# A nanobody at the helical face of a Prolixibacter protein

A phenylalanine near the C-terminus of a tetratricopeptide repeat protein from Prolixibacter offers a binder a broad, nonpolar ring. This protein, possibly represented here by a single domain, was the target of a 117-residue nanobody. All structures and binding effects described are computed predictions, not experimental findings.

Target sequence: MNEKLTKAKEAYERGELEEVFSILNNDEINELDSTVNMLLGMSYYKMQEWGKALNCFNAVVSVEPENKNAKGYIDMIQNILKFYHKDRYNP

Starting nanobody: QVQLQESGGGLVQPGGSLRLSCAASGSISSLDPVGWYRQAPGKQREPVAISITRRKQRYAEPVKGRFTISRDNAQNKVYLQMNSLKPEDTAVYYCWLFLHDPASSSWGQGTQVTVSS

Modelled complex:
Amino acid sequence: MNEKLTKAKEAYERGELEEVFSILNNDEINELDSTVNMLLGMSYYKMQEWGKALNCFNAVVSVEPENKNAKGYIDMIQNILKFYHKDRYNP
Amino acid sequence: QVQLQESGGGLVQPGGSLRLSCAASGSISSLDPVGWYRQAPGKQREPVAISITRRKQRYAEPVKGRFTISRDNAQNKVYLQMNSLKPEDTAVYYCWLFLHDPASSSWGQGTQVTVSS
């Protein structure tokens, strides 16, 4: 498990986002792990998949309410989403 | 750490033009979105323009066709060209750099734009 996370982090740092998803999408435990959700969220953010990224970071905050990094991403995404909806913002 | 400094604001008559500049103290990746926001007294900070990539921009409806965002990543600068200015454009204008590391982002002091007849 830790080796998969290390390899996924290295792929992320190289910008190989498809490899990140290939490594992480094969394990049911991935949906509950805040470290996995942080990495998936950051990868979706780089792909500009704002809704998917937001879902990942919300999952992190639901387990780790004090996670400042996840909160920071949520804030950034919400500010970006203000450009997509005139009358309301889609979290 | 990246710090942002806005400039280019001032007093202008309706119909006039201004060009705002945002200087970054560190390197700006061509992949990071950059945006402009504004805040009038007593109102919430609202979106103005965003450069998602060099080729993808979005604008708030009140400024479409009048404002243009651009960037010069080699000089670590972002610009907002504002034409056909209206009194309702009066606000403090802020730039924002959307980094892959939120801890490196902060709002600057902003630059005041006043449109008055």

Numbering is sequential along each chain, without an antibody scheme. In the starting model, that phenylalanine, target F83, was surrounded by nanobody Y37 and P47 from the framework and I50 and R58 from CDR2. CDR3 lay along target G72, Y73, M76, N79 and I80. Each mutant was built from, and compared with, the best design so far, called the template.

## 1. F98→Y

Nanobody F98, in CDR3, rested against target M76, N79 and I80. According to the prediction, F98→Y made the binder worse at holding the target. The mutant could not be placed reliably. Tyrosine adds only a hydroxyl, which may have been costly to bury beside methionine and isoleucine.

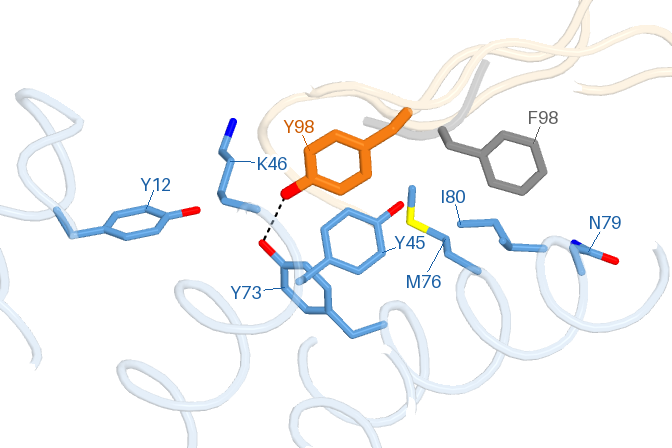
F98→Y near target M76, N79 and I80, with the old side chain gray, the new one orange and target residues blue. These views use one predicted model apiece and draw its polar contacts as dashes; the discussion ignores those that don't recur across predictions.

## 2. I50→T, I52→Y, R58→I and P102→F

In CDR2, I50 touched target I80 and F83, while I52 grazed target Q48, W50 and Y84. Nanobody R58 lay against target F83 and Y84 and hydrogen-bonded to the F83 backbone. In CDR3, P102 met target G72, Y73 and M76. With these substitutions, predicted binding weakened sharply. No dependable arrangement emerged, and no single change could be blamed.

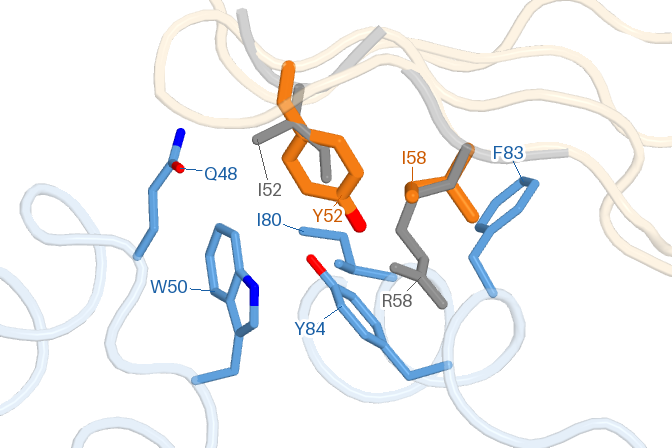
R58→I and I52→Y near target W50, F83 and Y84.

## 3. R58→K

Lysine replaced the CDR2 arginine that bonded to the backbone of target F83. The modelled interaction was preserved, and the template was retained. K58 lost the hydrogen bond but still lay along target F83 and Y84, while nanobody S105 gained contact with target M76. The aliphatic stem common to both residues probably mattered more than the bond.

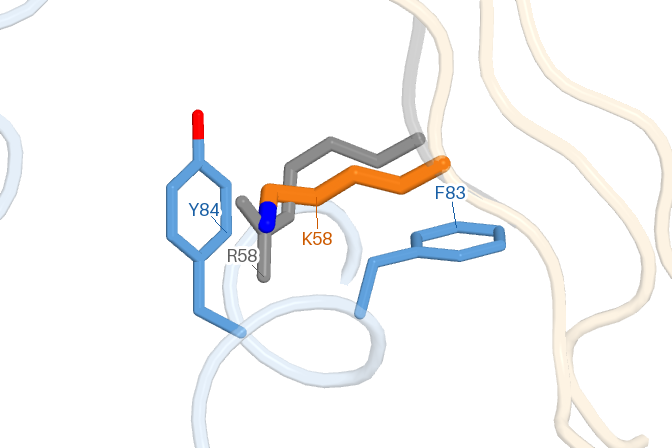
R58→K beside target F83 and Y84.

## 4. S105→P

In the template, S105 of CDR3 only brushed target M76. The proline mutant was predicted to underperform the template by a wide margin. Its position on the target was uncertain. Proline removes a hydroxyl and a backbone NH and restricts the chain, any of which might have disturbed the loop.

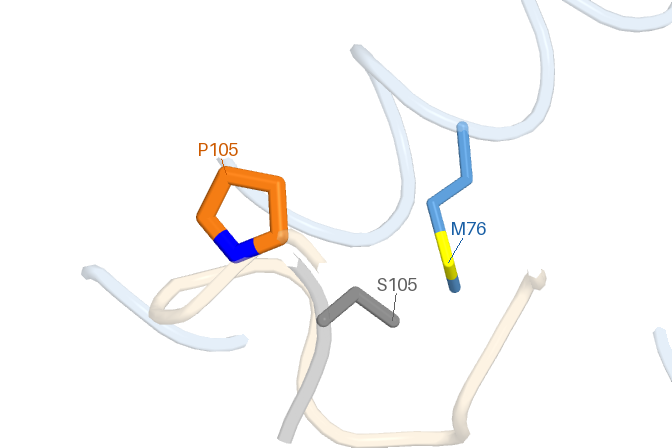
S105→P near target M76.

## 5. S105→Q

The same serine, at the edge of target M76, became glutamine. This was predicted to be detrimental to binding. Again there was no trustworthy complex to inspect. Glutamine is polar but longer, so the position may have needed serine's small size or its hydroxyl.

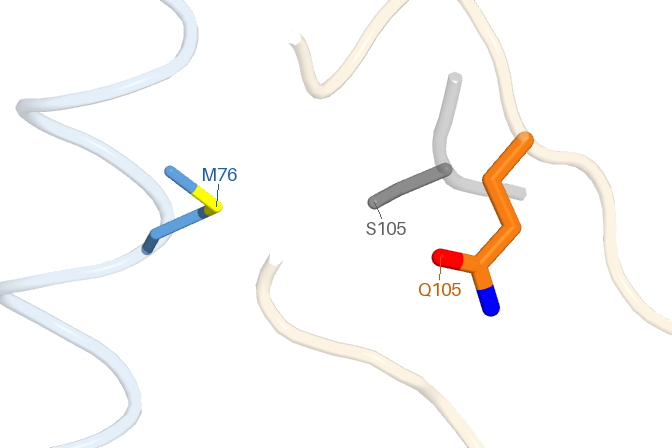
S105→Q near target M76.

## 6. Q57→T, R58→L, L99→T and S104→T

Nanobody Q57 and S104 had no lasting contact with the target, L99 skimmed target Y45 and M76, and R58 held target F83 and Y84. With these substitutions, computed binding fell steeply. The model found no convincing fit. Three new threonines, branched close to the backbone, could have reshaped the loops, but their effects were inseparable from that of the leucine.

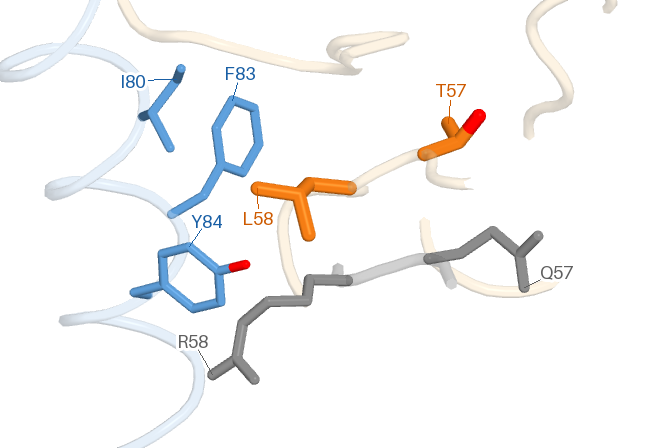
R58→L and Q57→T near target I80, F83 and Y84.

## 7. F98→W

Tryptophan replaced the CDR3 phenylalanine that touched target M76, N79 and I80. According to the prediction, this made the binder better at holding the target, and the mutant became the template.

The nanobody shifted, setting W98 against target Y73 and M76. Nanobody P33 gained contact with target M76, I52 settled on target W50, and K56 hydrogen-bonded to target Q48. Nanobody H100 lost its backbone hydrogen bond to target Y73, and P102 left target G72 and Y73. The broader ring probably favored a seating whose gains outweighed these losses.

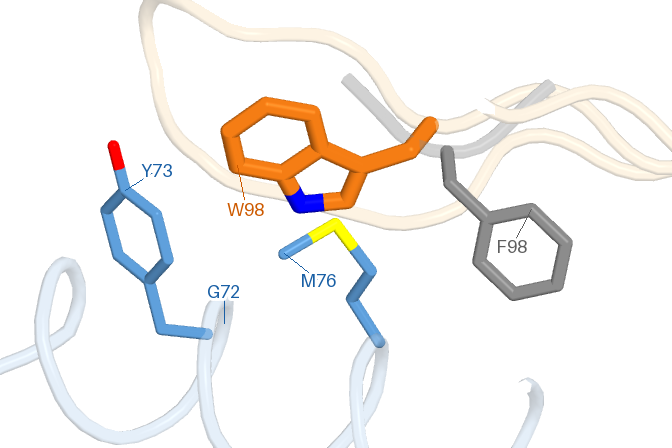
F98→W beside target G72, Y73 and M76.

## 8. H100→W

H100 of CDR3 now only grazed target Y73. Introducing tryptophan was predicted to weaken binding greatly. With no reliable complex, the cause remained unclear, though a second bulky indole may have crowded the loop.

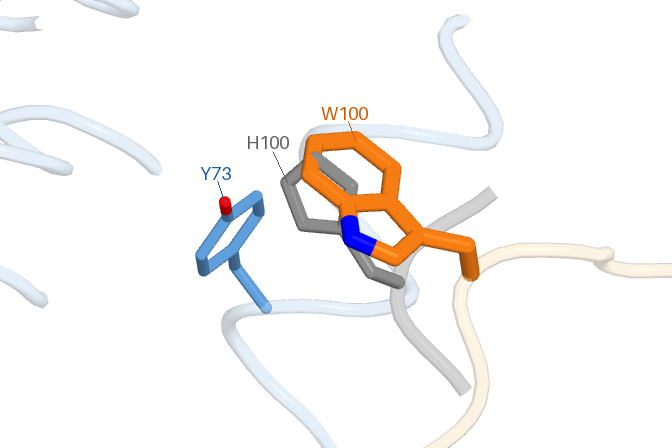
H100→W near target Y73.

## 9. P33→V

P33 of CDR1 leaned on target M76. In the valine mutant, the modelled interaction was weakened. V33 still reached M76, but nanobody Y37 lost its hydrogen bond to the backbone of target N79. Proline's rigidity may have helped align the neighboring framework.

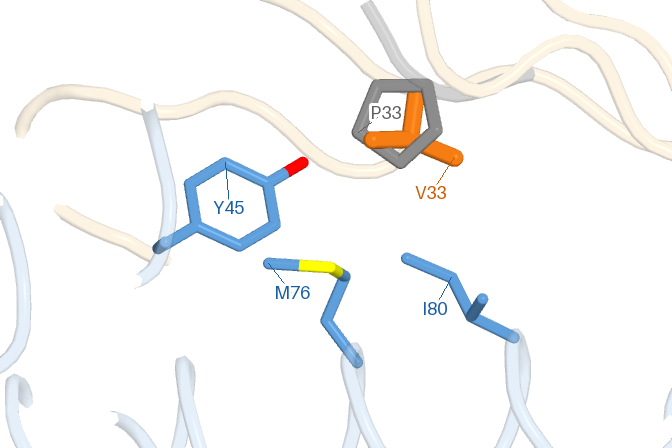
P33→V near target Y45, M76 and I80.

## 10. P33→V, R55→E, R58→K and W98→F

Nanobody P33 touched target M76, R55 made no regular contact, R58 engaged target F83 and Y84, and W98 covered target Y73 and M76. The mutant's predicted binding fell far short of the template's. V33, K58 and F98 kept the same partners, although K58 lacked the backbone hydrogen bond. E55 stayed clear, and nanobody Y37 gained contact with target N79. These modest changes did not explain so large a decline.

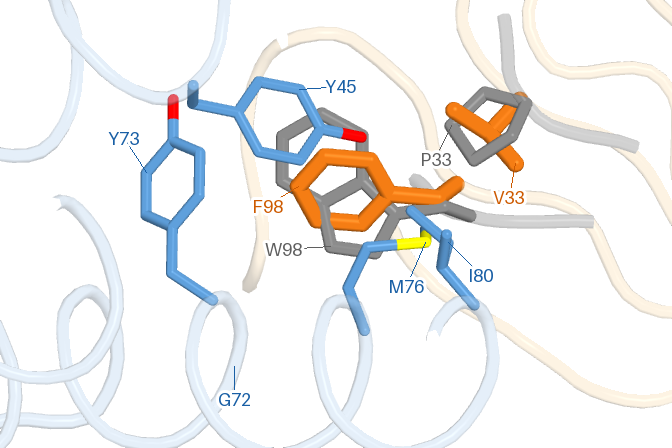
W98→F and P33→V near target Y73, M76 and I80.

## 11. S105→N

In this template, S105 of CDR3 hydrogen-bonded to target D75. Asparagine there was predicted to be highly detrimental, and the mutant could not be positioned with confidence. An amide can also donate a hydrogen bond, but serine's short reach probably suited the available space better.

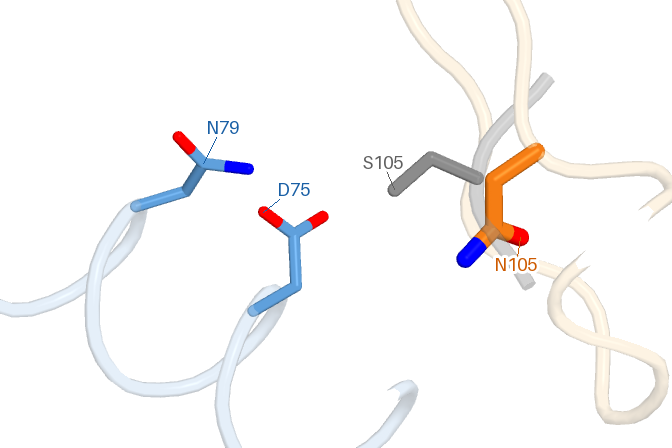
S105→N near target D75 and N79.

## 12. R58→L

Leucine alone replaced the CDR2 arginine lying along target F83 and Y84. With R58→L, predicted binding weakened. L58 touched both rings but could not bond to the F83 backbone, and nanobody K56 lost its hydrogen bond to target Q48. Since lysine had been tolerated earlier without the backbone bond, leucine's shorter, branched shape was the likelier cause.

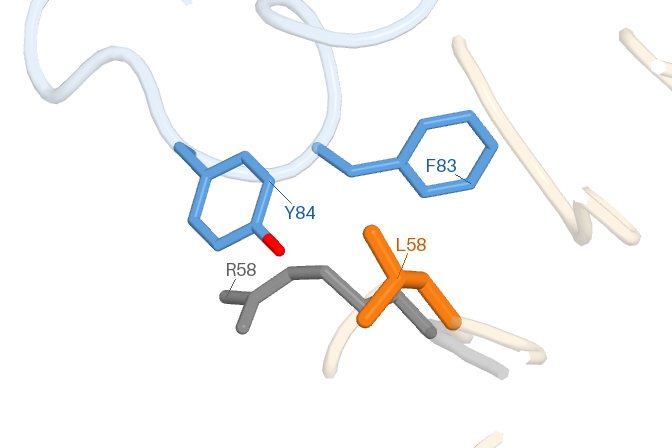
R58→L beside target F83 and Y84.

## 13. K56→N, R58→A, W98→F and S105→R

Nanobody K56, R58 and S105 hydrogen-bonded to target Q48, F83 and D75, respectively, while W98 lay on target Y73 and M76. According to the prediction, the substitutions made the binder much worse at holding the target. No credible placement was found. All three bonding side chains had changed together, so their contributions could not be separated.

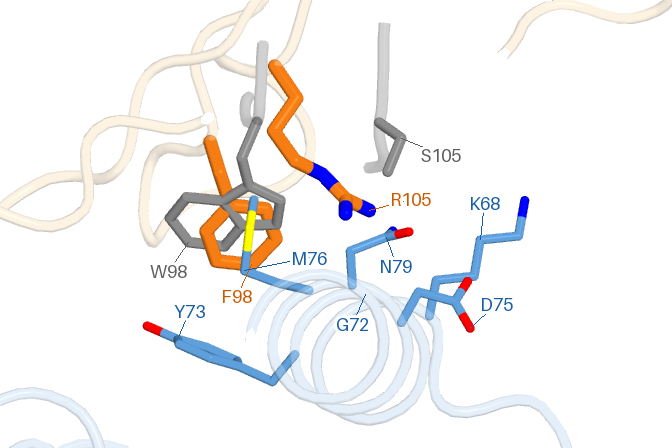
W98→F and S105→R near target Y73, D75 and M76.

## 14. R58→M

Methionine replaced the CDR2 arginine beside target F83 and Y84. This was predicted to improve binding, and the mutant became the template. M58 kept both ring contacts without the backbone hydrogen bond. Unbranched like arginine and lysine, it could probably follow the aromatic surfaces better than leucine, with no charge to desolvate.

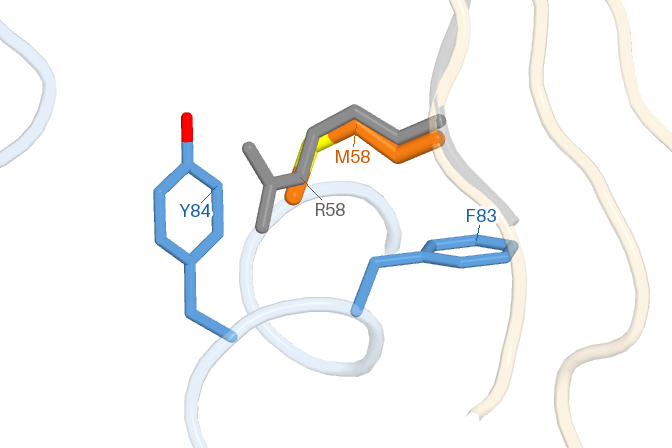
R58→M beside target F83 and Y84.

## 15. P33→L, I50→L, I52→V and Y59→F

P33 of CDR1 touched target M76. In CDR2, I50 met target I80 and F83, I52 met target W50, and Y59 brushed target F83. In this mutant, the computed interaction was severely weakened, and its geometry was left unresolved. All four replacements were hydrophobic, suggesting that shape or backbone rigidity mattered as well as nonpolar character.

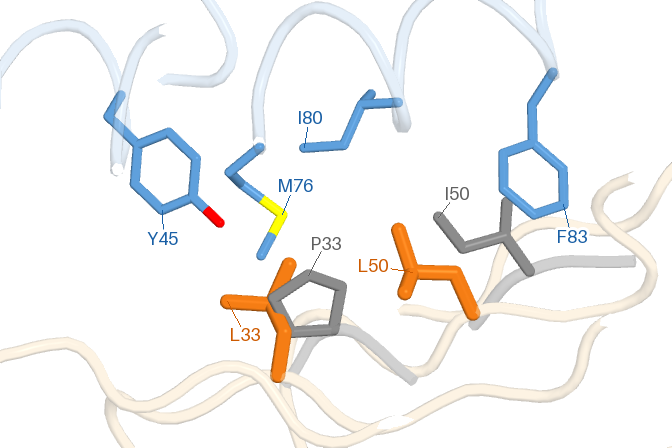
P33→L and I50→L near target M76, I80 and F83.

## 16. L31→E, W98→F, P102→E and A103→P

L31 of CDR1 and P102 of CDR3 had no persistent target contacts. Nanobody W98 lay against target G72, Y73 and M76, and A103 against target N69 and Y73. The mutant was predicted to outperform the template and replaced it.

F98 and P103 kept their predecessors' partners, E102 grazed target N69, and E31 remained out of contact. Moving the proline may have stiffened CDR3 favorably, but the contacts did not explain the gain, and no substitution could be credited alone.

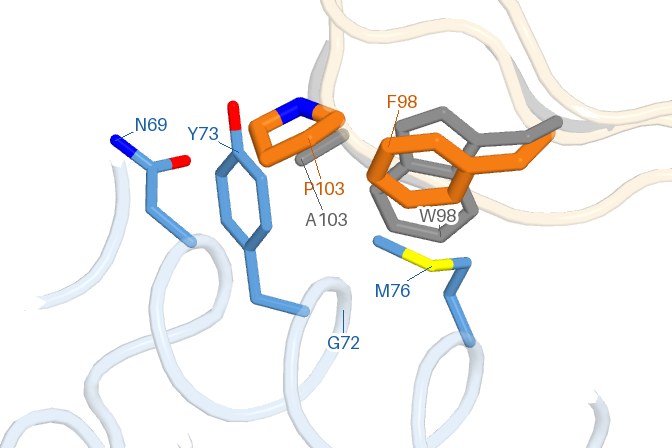
A103→P and W98→F near target N69, G72, Y73 and M76.

## What the target wants from a binder

Mutant 16 was the best design, predicted to bind far better than the start, with a confidently modelled interface. It carried L31→E, R58→M, P102→E and A103→P, with position 98 restored to phenylalanine.

Final nanobody: QVQLQESGGGLVQPGGSLRLSCAASGSISSEDPVGWYRQAPGKQREPVAISITRRKQMYAEPVKGRFTISRDNAQNKVYLQMNSLKPEDTAVYYCWLFLHDEPSSSWGQGTQVTVSS

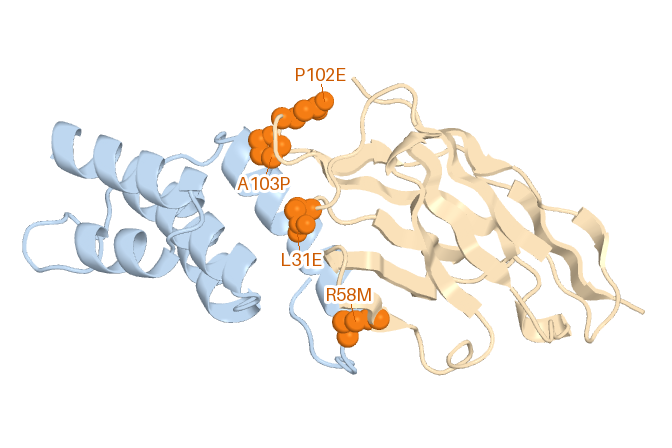
The final complex, with the target pale blue, the nanobody pale orange and side chains differing from the start as orange spheres.

The predictions favored a largely nonpolar cover over target W50, I80, F83 and Y84, supplied by nanobody Y37, P47, I50, I52 and M58. Position 58 did best with a long, unbranched, uncharged side chain. Around target M76, they favored P33, W96 and an aromatic residue at 98, either tryptophan or, in the final setting, phenylalanine. Nanobody P103 extended the cover to target N69 and Y73.

Two hydrogen bonds completed the modelled interface: nanobody Y37 to the backbone of target N79, and S105 to target D75. The predictions disfavored proline or amide side chains at nanobody position 105, tyrosine at 98, tryptophan at 100, valine at 33 and leucine at 58.